# Mutating a nanobody against SecB

The target is the preprotein translocase subunit SecB from Oecophyllibacter saccharovorans.

Target sequence: MSSRSKDTKKNSSDIKAGSPEGKRSSLRLEHGTQYLCQARLDVAGQPGILQVLQGVPHLHLRVDVAIEPLAPEKGLYEVRLTLQGQGTIAGPEGQEPQTIYAASVVYGGLFGVEGSGSEEARKKLLSQEAPTALFHGARHTLLTLIRDAGFPVGAPQPIDFRTFWDQKKAAVARDQAALQEGR

Starting nanobody, numbered sequentially along the chain: QVQLAESGGGLVQAGGSLRLSCAASGRGFGDYTMGWFRQAPGKERDFVAGIDKDGLFTYYADSVKGRFTITRDNYKNTLYLQMDSLKPEDTAVYYCKGVRRDYDRGTLTNVWGQGTLVTVSS

A model of the two together, with the target as the first chain:
Amino acid sequence: MSSRSKDTKKNSSDIKAGSPEGKRSSLRLEHGTQYLCQARLDVAGQPGILQVLQGVPHLHLRVDVAIEPLAPEKGLYEVRLTLQGQGTIAGPEGQEPQTIYAASVVYGGLFGVEGSGSEEARKKLLSQEAPTALFHGARHTLLTLIRDAGFPVGAPQPIDFRTFWDQKKAAVARDQAALQEGR
Amino acid sequence: QVQLAESGGGLVQAGGSLRLSCAASGRGFGDYTMGWFRQAPGKERDFVAGIDKDGLFTYYADSVKGRFTITRDNYKNTLYLQMDSLKPEDTAVYYCKGVRRDYDRGTLTNVWGQGTLVTVSS
Repeated sequence: MSSRSKDTKKNSSDIKAGSPEGKRSSLRLEHGTQYLCQARLDVAGQPGILQVLQGVPHLHLRVDVAIEPLAPEKGLYEVRLTLQGQGTIAGPEGQEPQTIYAASVVYGGLFGVEGSGSEEARKKLLSQEAPTALFHGARHTLLTLIRDAGFPVGAPQPIDFRTFWDQKKAAVARDQAALQEGR
Repeated sequence: QVQLAESGGGLVQAGGSLRLSCAASGRGFGDYTMGWFRQAPGKERDFVAGIDKDGLFTYYADSVKGRFTITRDNYKNTLYLQMDSLKPEDTAVYYCKGVRRDYDRGTLTNVWGQGTLVTVSS
């Protein structure tokens, strides 16, 4: 068995297939077209803020992943990755950091899920591999918007989408309980 | 800010199928955790099915598991309930409900639809 995980980008780590019948609980994600769905940039204080800026503003990045079944019986999904960035600088005299720009990008892609596996395994694959595949385009577009606004930008922290699924499950369970409580 | 309106109710014979829709108007449908509830005559309102805001997780009452399917289309701002193998016990007014967490205030916003009647005849 070979599967490509994000921990082994250049190569596969083969786990030996154990079944002689050829039926495997394994899933593969086929990558389709990618596209920009939305881009937004809000900047306060140009040009004055650019004249007094010292150093690179801190980029605080928030990430959300949305999955839409287009033809799930055929394994076809759209995944959208939202990146929301706020640039901040230190505030005066220990005050809260000052937000000097806000940018957001929604990047979408079509994905096919092939192979056999549980519904949870399919959802996990879509929530981990698809946004990983979309991230480079989404990040590039976000950073381009910020740079075109005149701000220096450093490399953002890497995003590990492997933990996203567990965090999402916990949040969903909390909100599901709230849904049922307000009968 | 969301307003909900159910449709698709009606009279159907036992063993039949029906699809309910819940159209959302206003803003932010994709931020809501959604569900279906039902109230049979003389009974309390009971949970039927729920779905998270992205449609990744679904939940069902034991009485409808395997017969009902909850889905959502965030492009059309619509929640659905596909009801198959209907039984007379499924006769009720069906309501859609949404909840959204307001992290700034630590509170939940709840919205309800007006309901749609489903009658399953023997």

All structures and outcomes here are a model's predictions, not laboratory measurements.

## Gly50→Arg

Gly50→Arg, in the binder's CDR2, is predicted to be harmful, so the starting design remains the baseline. The glycine only grazes target Gln176 and Leu179, and with arginine the model cannot place the binder reliably. A long, charged side chain may not fit so near the target helix.

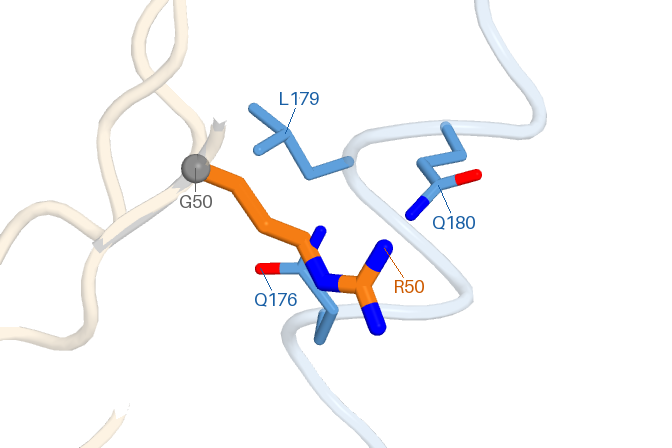
Gly50→Arg is overlaid on the earlier pose near target Gln176, Leu179 and Gln180, with the old side chain gray, the new one orange and target residues blue. Only one of the repeated predictions is pictured each time, with dashes for its possible hydrogen bonds; the text counts only contacts that most of the models share.

## Asp54→Trp

With Asp54→Trp in CDR2, predicted binding is unchanged, and the baseline stands. Aspartate forms a salt bridge with target Lys168. Tryptophan instead lies against target Trp165, Lys168 and Val172 and hydrogen-bonds to the Val65 backbone, which plausibly offsets the lost charge pair.

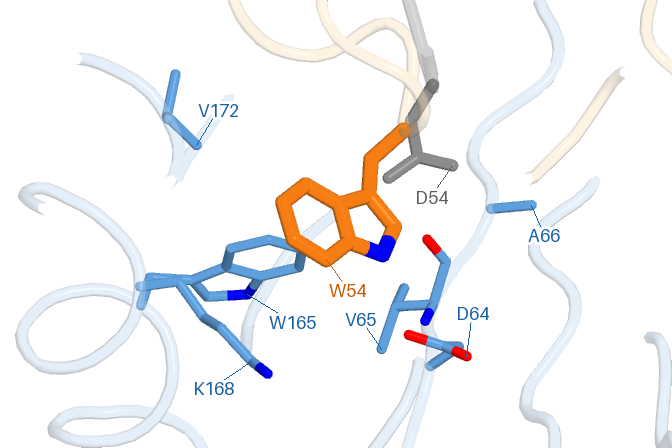
Asp54→Trp is shown with target Val65, Trp165, Lys168 and Val172.

## Thr33→Arg, Asp54→Gln and Leu56→Gln

Together, Thr33→Arg, Asp54→Gln and Leu56→Gln bring a large predicted loss and are discarded. In the baseline, Thr33 of CDR1 rests against target Asp175 and Leu179, Asp54 pairs with target Lys168, and Leu56 of CDR2 touches target Ile67. The variant has no dependable pose. Crowding at 33 or lost hydrophobic contact at 56 could be responsible, but the mutations cannot be separated.

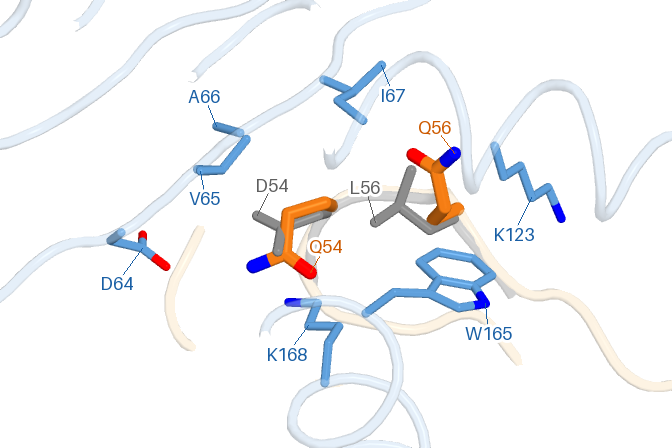
Leu56→Gln and Asp54→Gln are overlaid on the earlier pose near target Ile67, Lys123, Trp165 and Lys168.

## Phe57→Tyr and Val99→Pro

Phe57→Tyr with Val99→Pro is predicted to impair binding severely, and neither is kept. Phe57 of CDR2 covers target Trp165, Lys169 and Val172, while Val99 of CDR3 meets target Leu179. After mutation, the binder's placement is uncertain. Tyrosine adds only a hydroxyl, whereas proline constrains the backbone, making it the likelier, though unproven, cause.

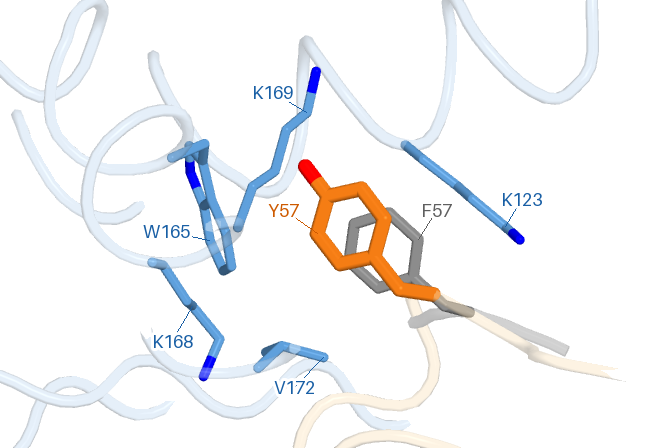
Phe57→Tyr is shown with target Trp165, Lys169 and Val172.

## Tyr59→His and Leu108→Ile

The pair Tyr59→His and Leu108→Ile is predicted to be harmless, but does not displace the baseline. In CDR2, histidine keeps tyrosine's contact with target Gln176 and loses Val172. In CDR3, isoleucine only brushes target Ala178, which leucine sits against. The weakened contacts appear to contribute little.

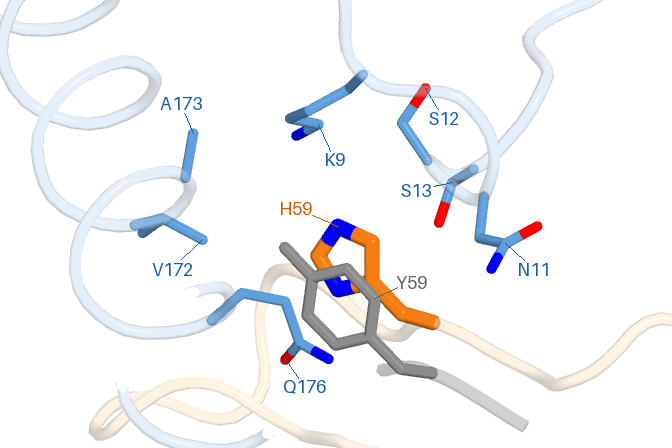
Tyr59→His is shown with target Val172, Ala173 and Gln176.

## Ile51→Val

Ile51→Val leaves predicted binding unchanged and is not adopted. Either residue at this CDR2 position makes only glancing contact with target Gln176, so removing a methyl group probably costs little.

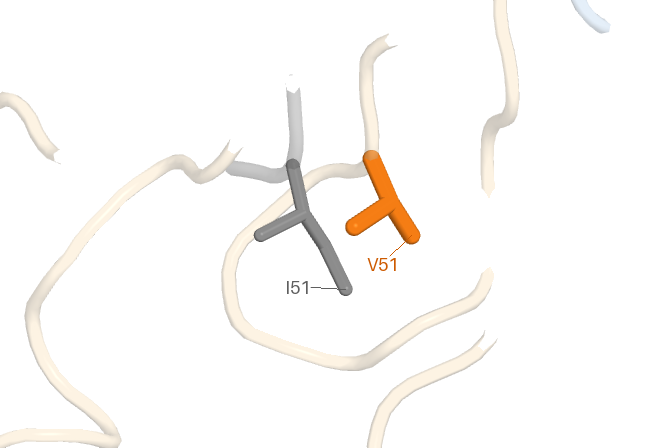
Ile51→Val is shown with no target residue close enough to draw.

## Gly55→Gln, Tyr59→Val and Arg101→Tyr

With Gly55→Gln, Tyr59→Val and Arg101→Tyr, the modelled interface improves, and this variant becomes the baseline. Gly55 of CDR2 has no stable contact, but glutamine hydrogen-bonds to target Glu68 and the Ile67 backbone, while its own backbone bonds to target Lys123. Nearby, binder Lys53 gains a salt bridge with target Asp64.

Val59 retains target Gln176 but not Val172. In CDR3, replacing Arg101 removes both a salt bridge with target Asp175 and a likely repulsion from Arg174, and the tyrosine finds no lasting partner here. The new bonds along the target strand are an appealing explanation, although no single mutation can take the credit.

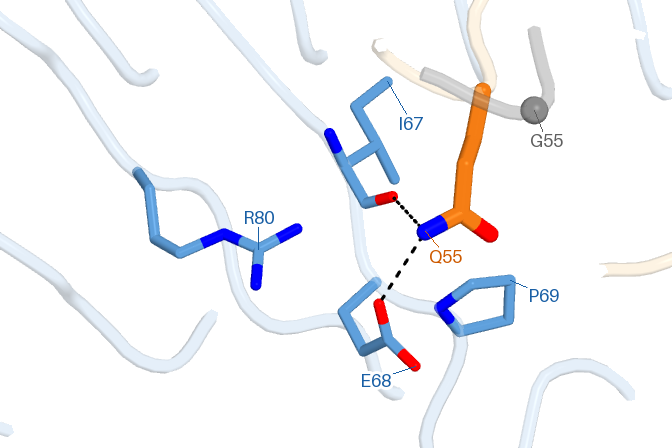
Gly55→Gln is shown with target Ile67, Glu68 and Pro69.

## Leu56→Asp and Tyr103→Met

Leu56→Asp combined with Tyr103→Met is predicted to be very harmful, so the baseline holds. Leu56 nestles among target Ile67, Phe164, Trp165 and Lys168, and Tyr103 of CDR3 hydrogen-bonds to target Asp175. The variant does not settle into a credible complex. Burying a carboxylate in a largely nonpolar site is probably costly, and methionine lacks tyrosine's hydroxyl, so either could contribute.

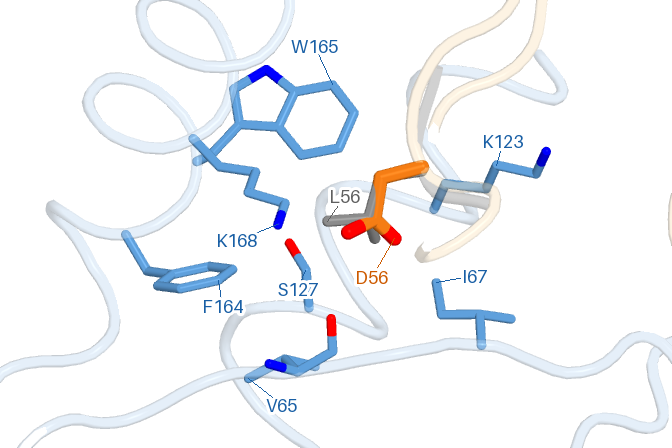
Leu56→Asp is overlaid on the earlier pose near target Ile67, Phe164, Trp165 and Lys168.

## Lys53→Arg

Lys53→Arg, in CDR2, gives a large predicted gain and is carried forward. Both side chains form a salt bridge with target Asp64 and sit near the like-charged Lys168, but arginine also hydrogen-bonds to the target's Val65 backbone. Its neighbors adjust, with binder Gln55 reaching target Pro69 and the backbone of binder Leu56 bonding to target Lys123. Arginine's broad guanidinium group offers more hydrogen-bond donors and may seat the whole loop better.

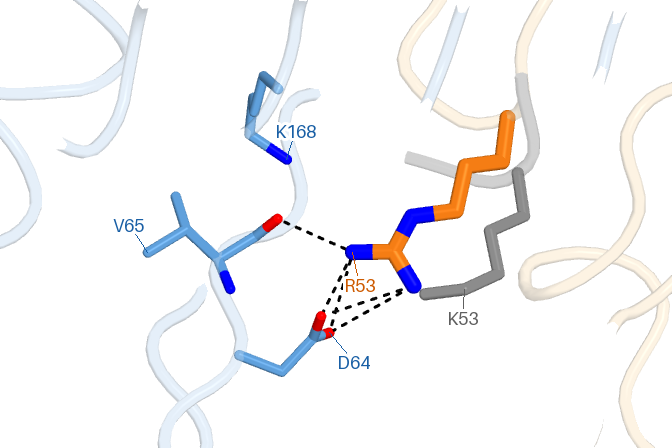
Lys53→Arg is shown with target Asp64, Val65 and Lys168.

## Phe57→Leu

Phe57→Leu is predicted to be harmless, and the baseline stays. Leucine keeps target Val172 but gives up phenylalanine's contacts with Trp165 and Lys169. An aromatic ring therefore seems optional here.

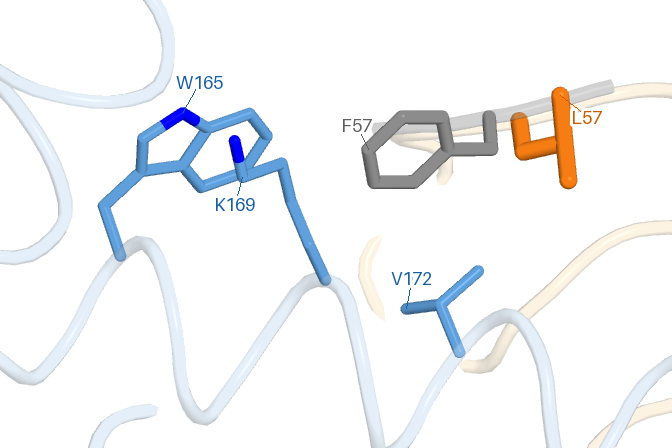
Phe57→Leu is shown with target Trp165, Lys169 and Val172.

## Gln55→Lys and Asn110→Glu

The modelled interface deteriorates sharply with Gln55→Lys and Asn110→Glu, and both are dropped. Lysine turns the hydrogen bond with target Glu68 into a salt bridge but loses Pro69. Binder Arg53 and Asp54 also lose their hydrogen bonds to the target strand's backbone. In CDR3, Asn110 has no regular contact, and glutamate just skims target Gly182. A new salt bridge may be poor compensation for a disturbed loop, though Glu110 could share the blame.

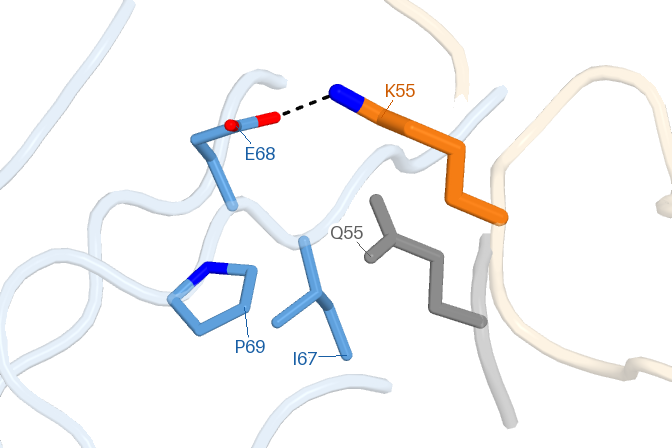
Gln55→Lys is shown with target Ile67, Glu68 and Pro69.

## Asp31→Leu and Phe57→Tyr

Asp31→Leu with Phe57→Tyr is predicted to improve binding, giving a new baseline. Position 31 in CDR1 has no persistent target contact before or after. Tyr57 keeps target Trp165 and Val172, loses Lys169, and bonds through its backbone to Gln176. Binder Arg53 loses its bond to the target's Val65 backbone.

These mixed changes do not clearly explain the gain or assign it to either mutation. Tyr57 is accommodated here, which adds to the suspicion that Pro99 caused the earlier loss, although the baseline has since changed.

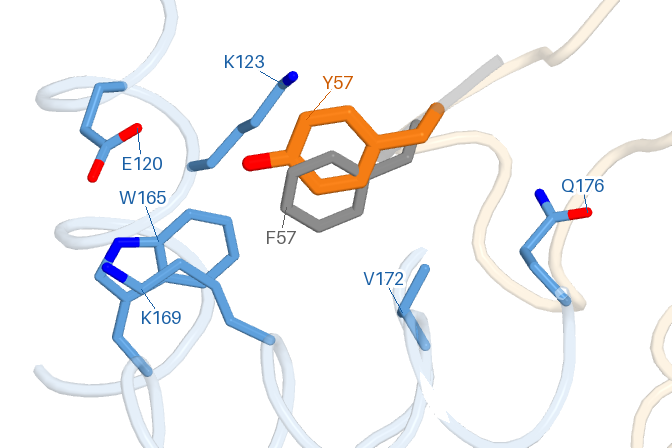
Phe57→Tyr is shown with target Trp165, Lys169, Val172 and Gln176.

## Asp104→Glu

After Asp104→Glu in CDR3, predicted binding is unchanged, so aspartate stays. Both acids form a salt bridge with target Arg62, and the longer glutamate also lies against it. The charge pair appears to tolerate either length.

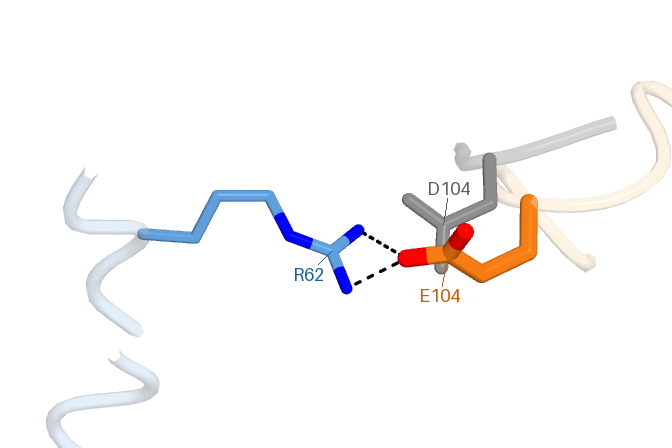
Asp104→Glu is shown with target Arg62.

## Gly50→Thr and Asp54→Ser

Predicted binding is greatly reduced by Gly50→Thr with Asp54→Ser, and the baseline is retained. Threonine presses against target Gln176, which glycine only grazes. Serine touches target Trp165 and bonds to Ile67 backbone to backbone, but the Lys168 salt bridge is gone. Tryptophan at 54 gave up that bridge without a predicted cost, so either serine compensates less well or, as with arginine, added bulk at 50 is the problem.

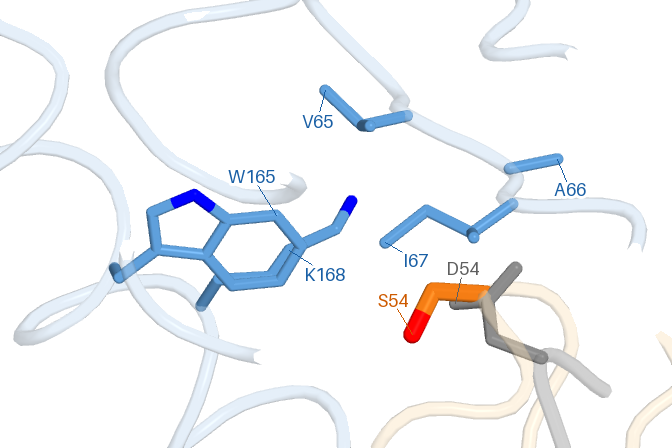
Asp54→Ser is shown with target Ile67, Trp165 and Lys168.

## Gln55→Gly

Reverting with Gln55→Gly produces a large predicted loss, so glutamine remains. Removing the side chain eliminates its hydrogen bond to target Glu68 and its contact with Pro69, and the model no longer docks the binder convincingly. Glycine may also loosen the loop. This single mutation shows that the current baseline depends on Gln55, even though the starting design had a pose without it.

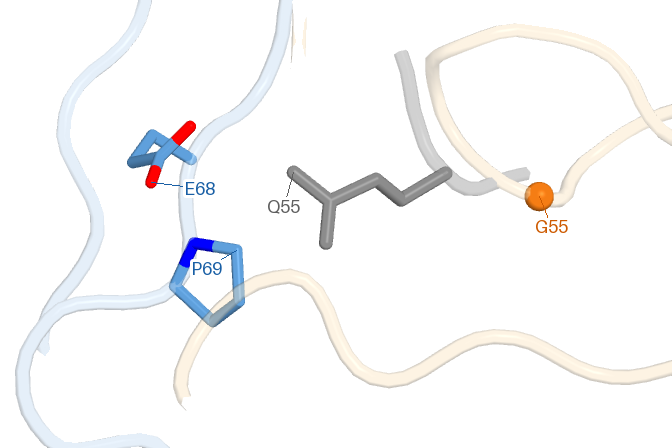
Gln55→Gly is shown with target Glu68 and Pro69.

## Asp54→Glu and Asp104→Phe

Asp54→Glu with Asp104→Phe is predicted to be strongly harmful and is not kept. Glu54 preserves the salt bridge with target Lys168 but loses the bond to the Ile67 backbone. Phe104 gives up target Arg62 and lies against target residues Arg40 to Asp42 and Ala102 to Ser104. The pose shifts, and binder Gln55 loses target Glu68 and Pro69. The new contacts apparently do not make up for the old ones, though either mutation could drive the shift.

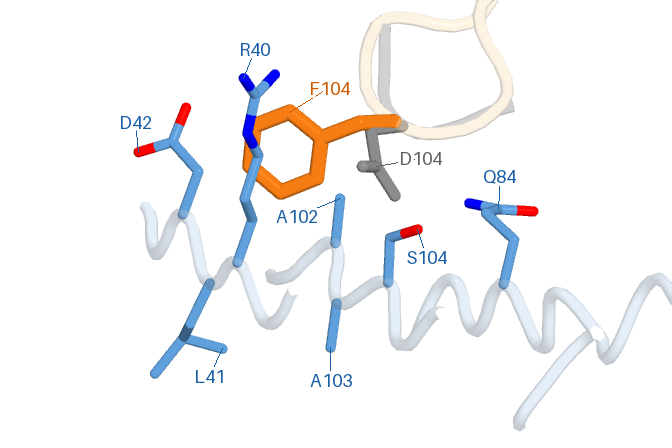
Asp104→Phe is shown near target Arg40, Leu41, Asp42 and Ala102, with the old binder overlaid on the new pose.

## The final design

The best design overall carries Asp31→Leu, Lys53→Arg, Gly55→Gln, Phe57→Tyr, Tyr59→Val and Arg101→Tyr. Its predicted binding is greatly improved over the start, and its interface is modelled with confidence.

Final sequence: QVQLAESGGGLVQAGGSLRLSCAASGRGFGLYTMGWFRQAPGKERDFVAGIDRDQLYTVYADSVKGRFTITRDNYKNTLYLQMDSLKPEDTAVYYCKGVRYDYDRGTLTNVWGQGTLVTVSS

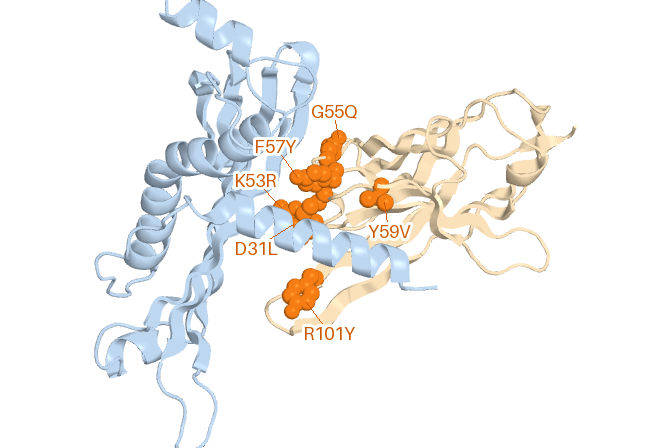
The final complex is shown with the target pale blue, the binder pale orange and the side chains that differ from the start as orange spheres.

## What this target wants from a binder

The predictions favor a CDR2 that meets the target's strand with polar groups and its neighboring helix with nonpolar ones. The clearest preferences are arginine at binder position 53, facing target Asp64, and glutamine at 55, facing target Glu68 and Pro69. Between them, Asp54 links target Ile67 and Lys168, although tryptophan is tolerated in the starting design. Leucine at 56 and tyrosine at 57 cover target Trp165, with phenylalanine or leucine also workable at 57.

Farther along the helix, the modelled interface keeps binder Thr33, Lys97 and Val99 against target Leu179, and binder Tyr101 and Tyr103 against target Arg174. An acid of either length at binder position 104 suits target Arg62.

The predictions argue against arginine at binder position 50 and against returning 55 to glycine. With less certainty, since these mutations come in combinations, they also disfavor threonine at 50, arginine at 33, serine, glutamine or glutamate at 54, lysine at 55, polar residues at 56, proline at 99 and phenylalanine at 104. Above all, they favor preserving CDR2's hydrogen bonds to the target strand, even when a mutation offers a new contact in exchange.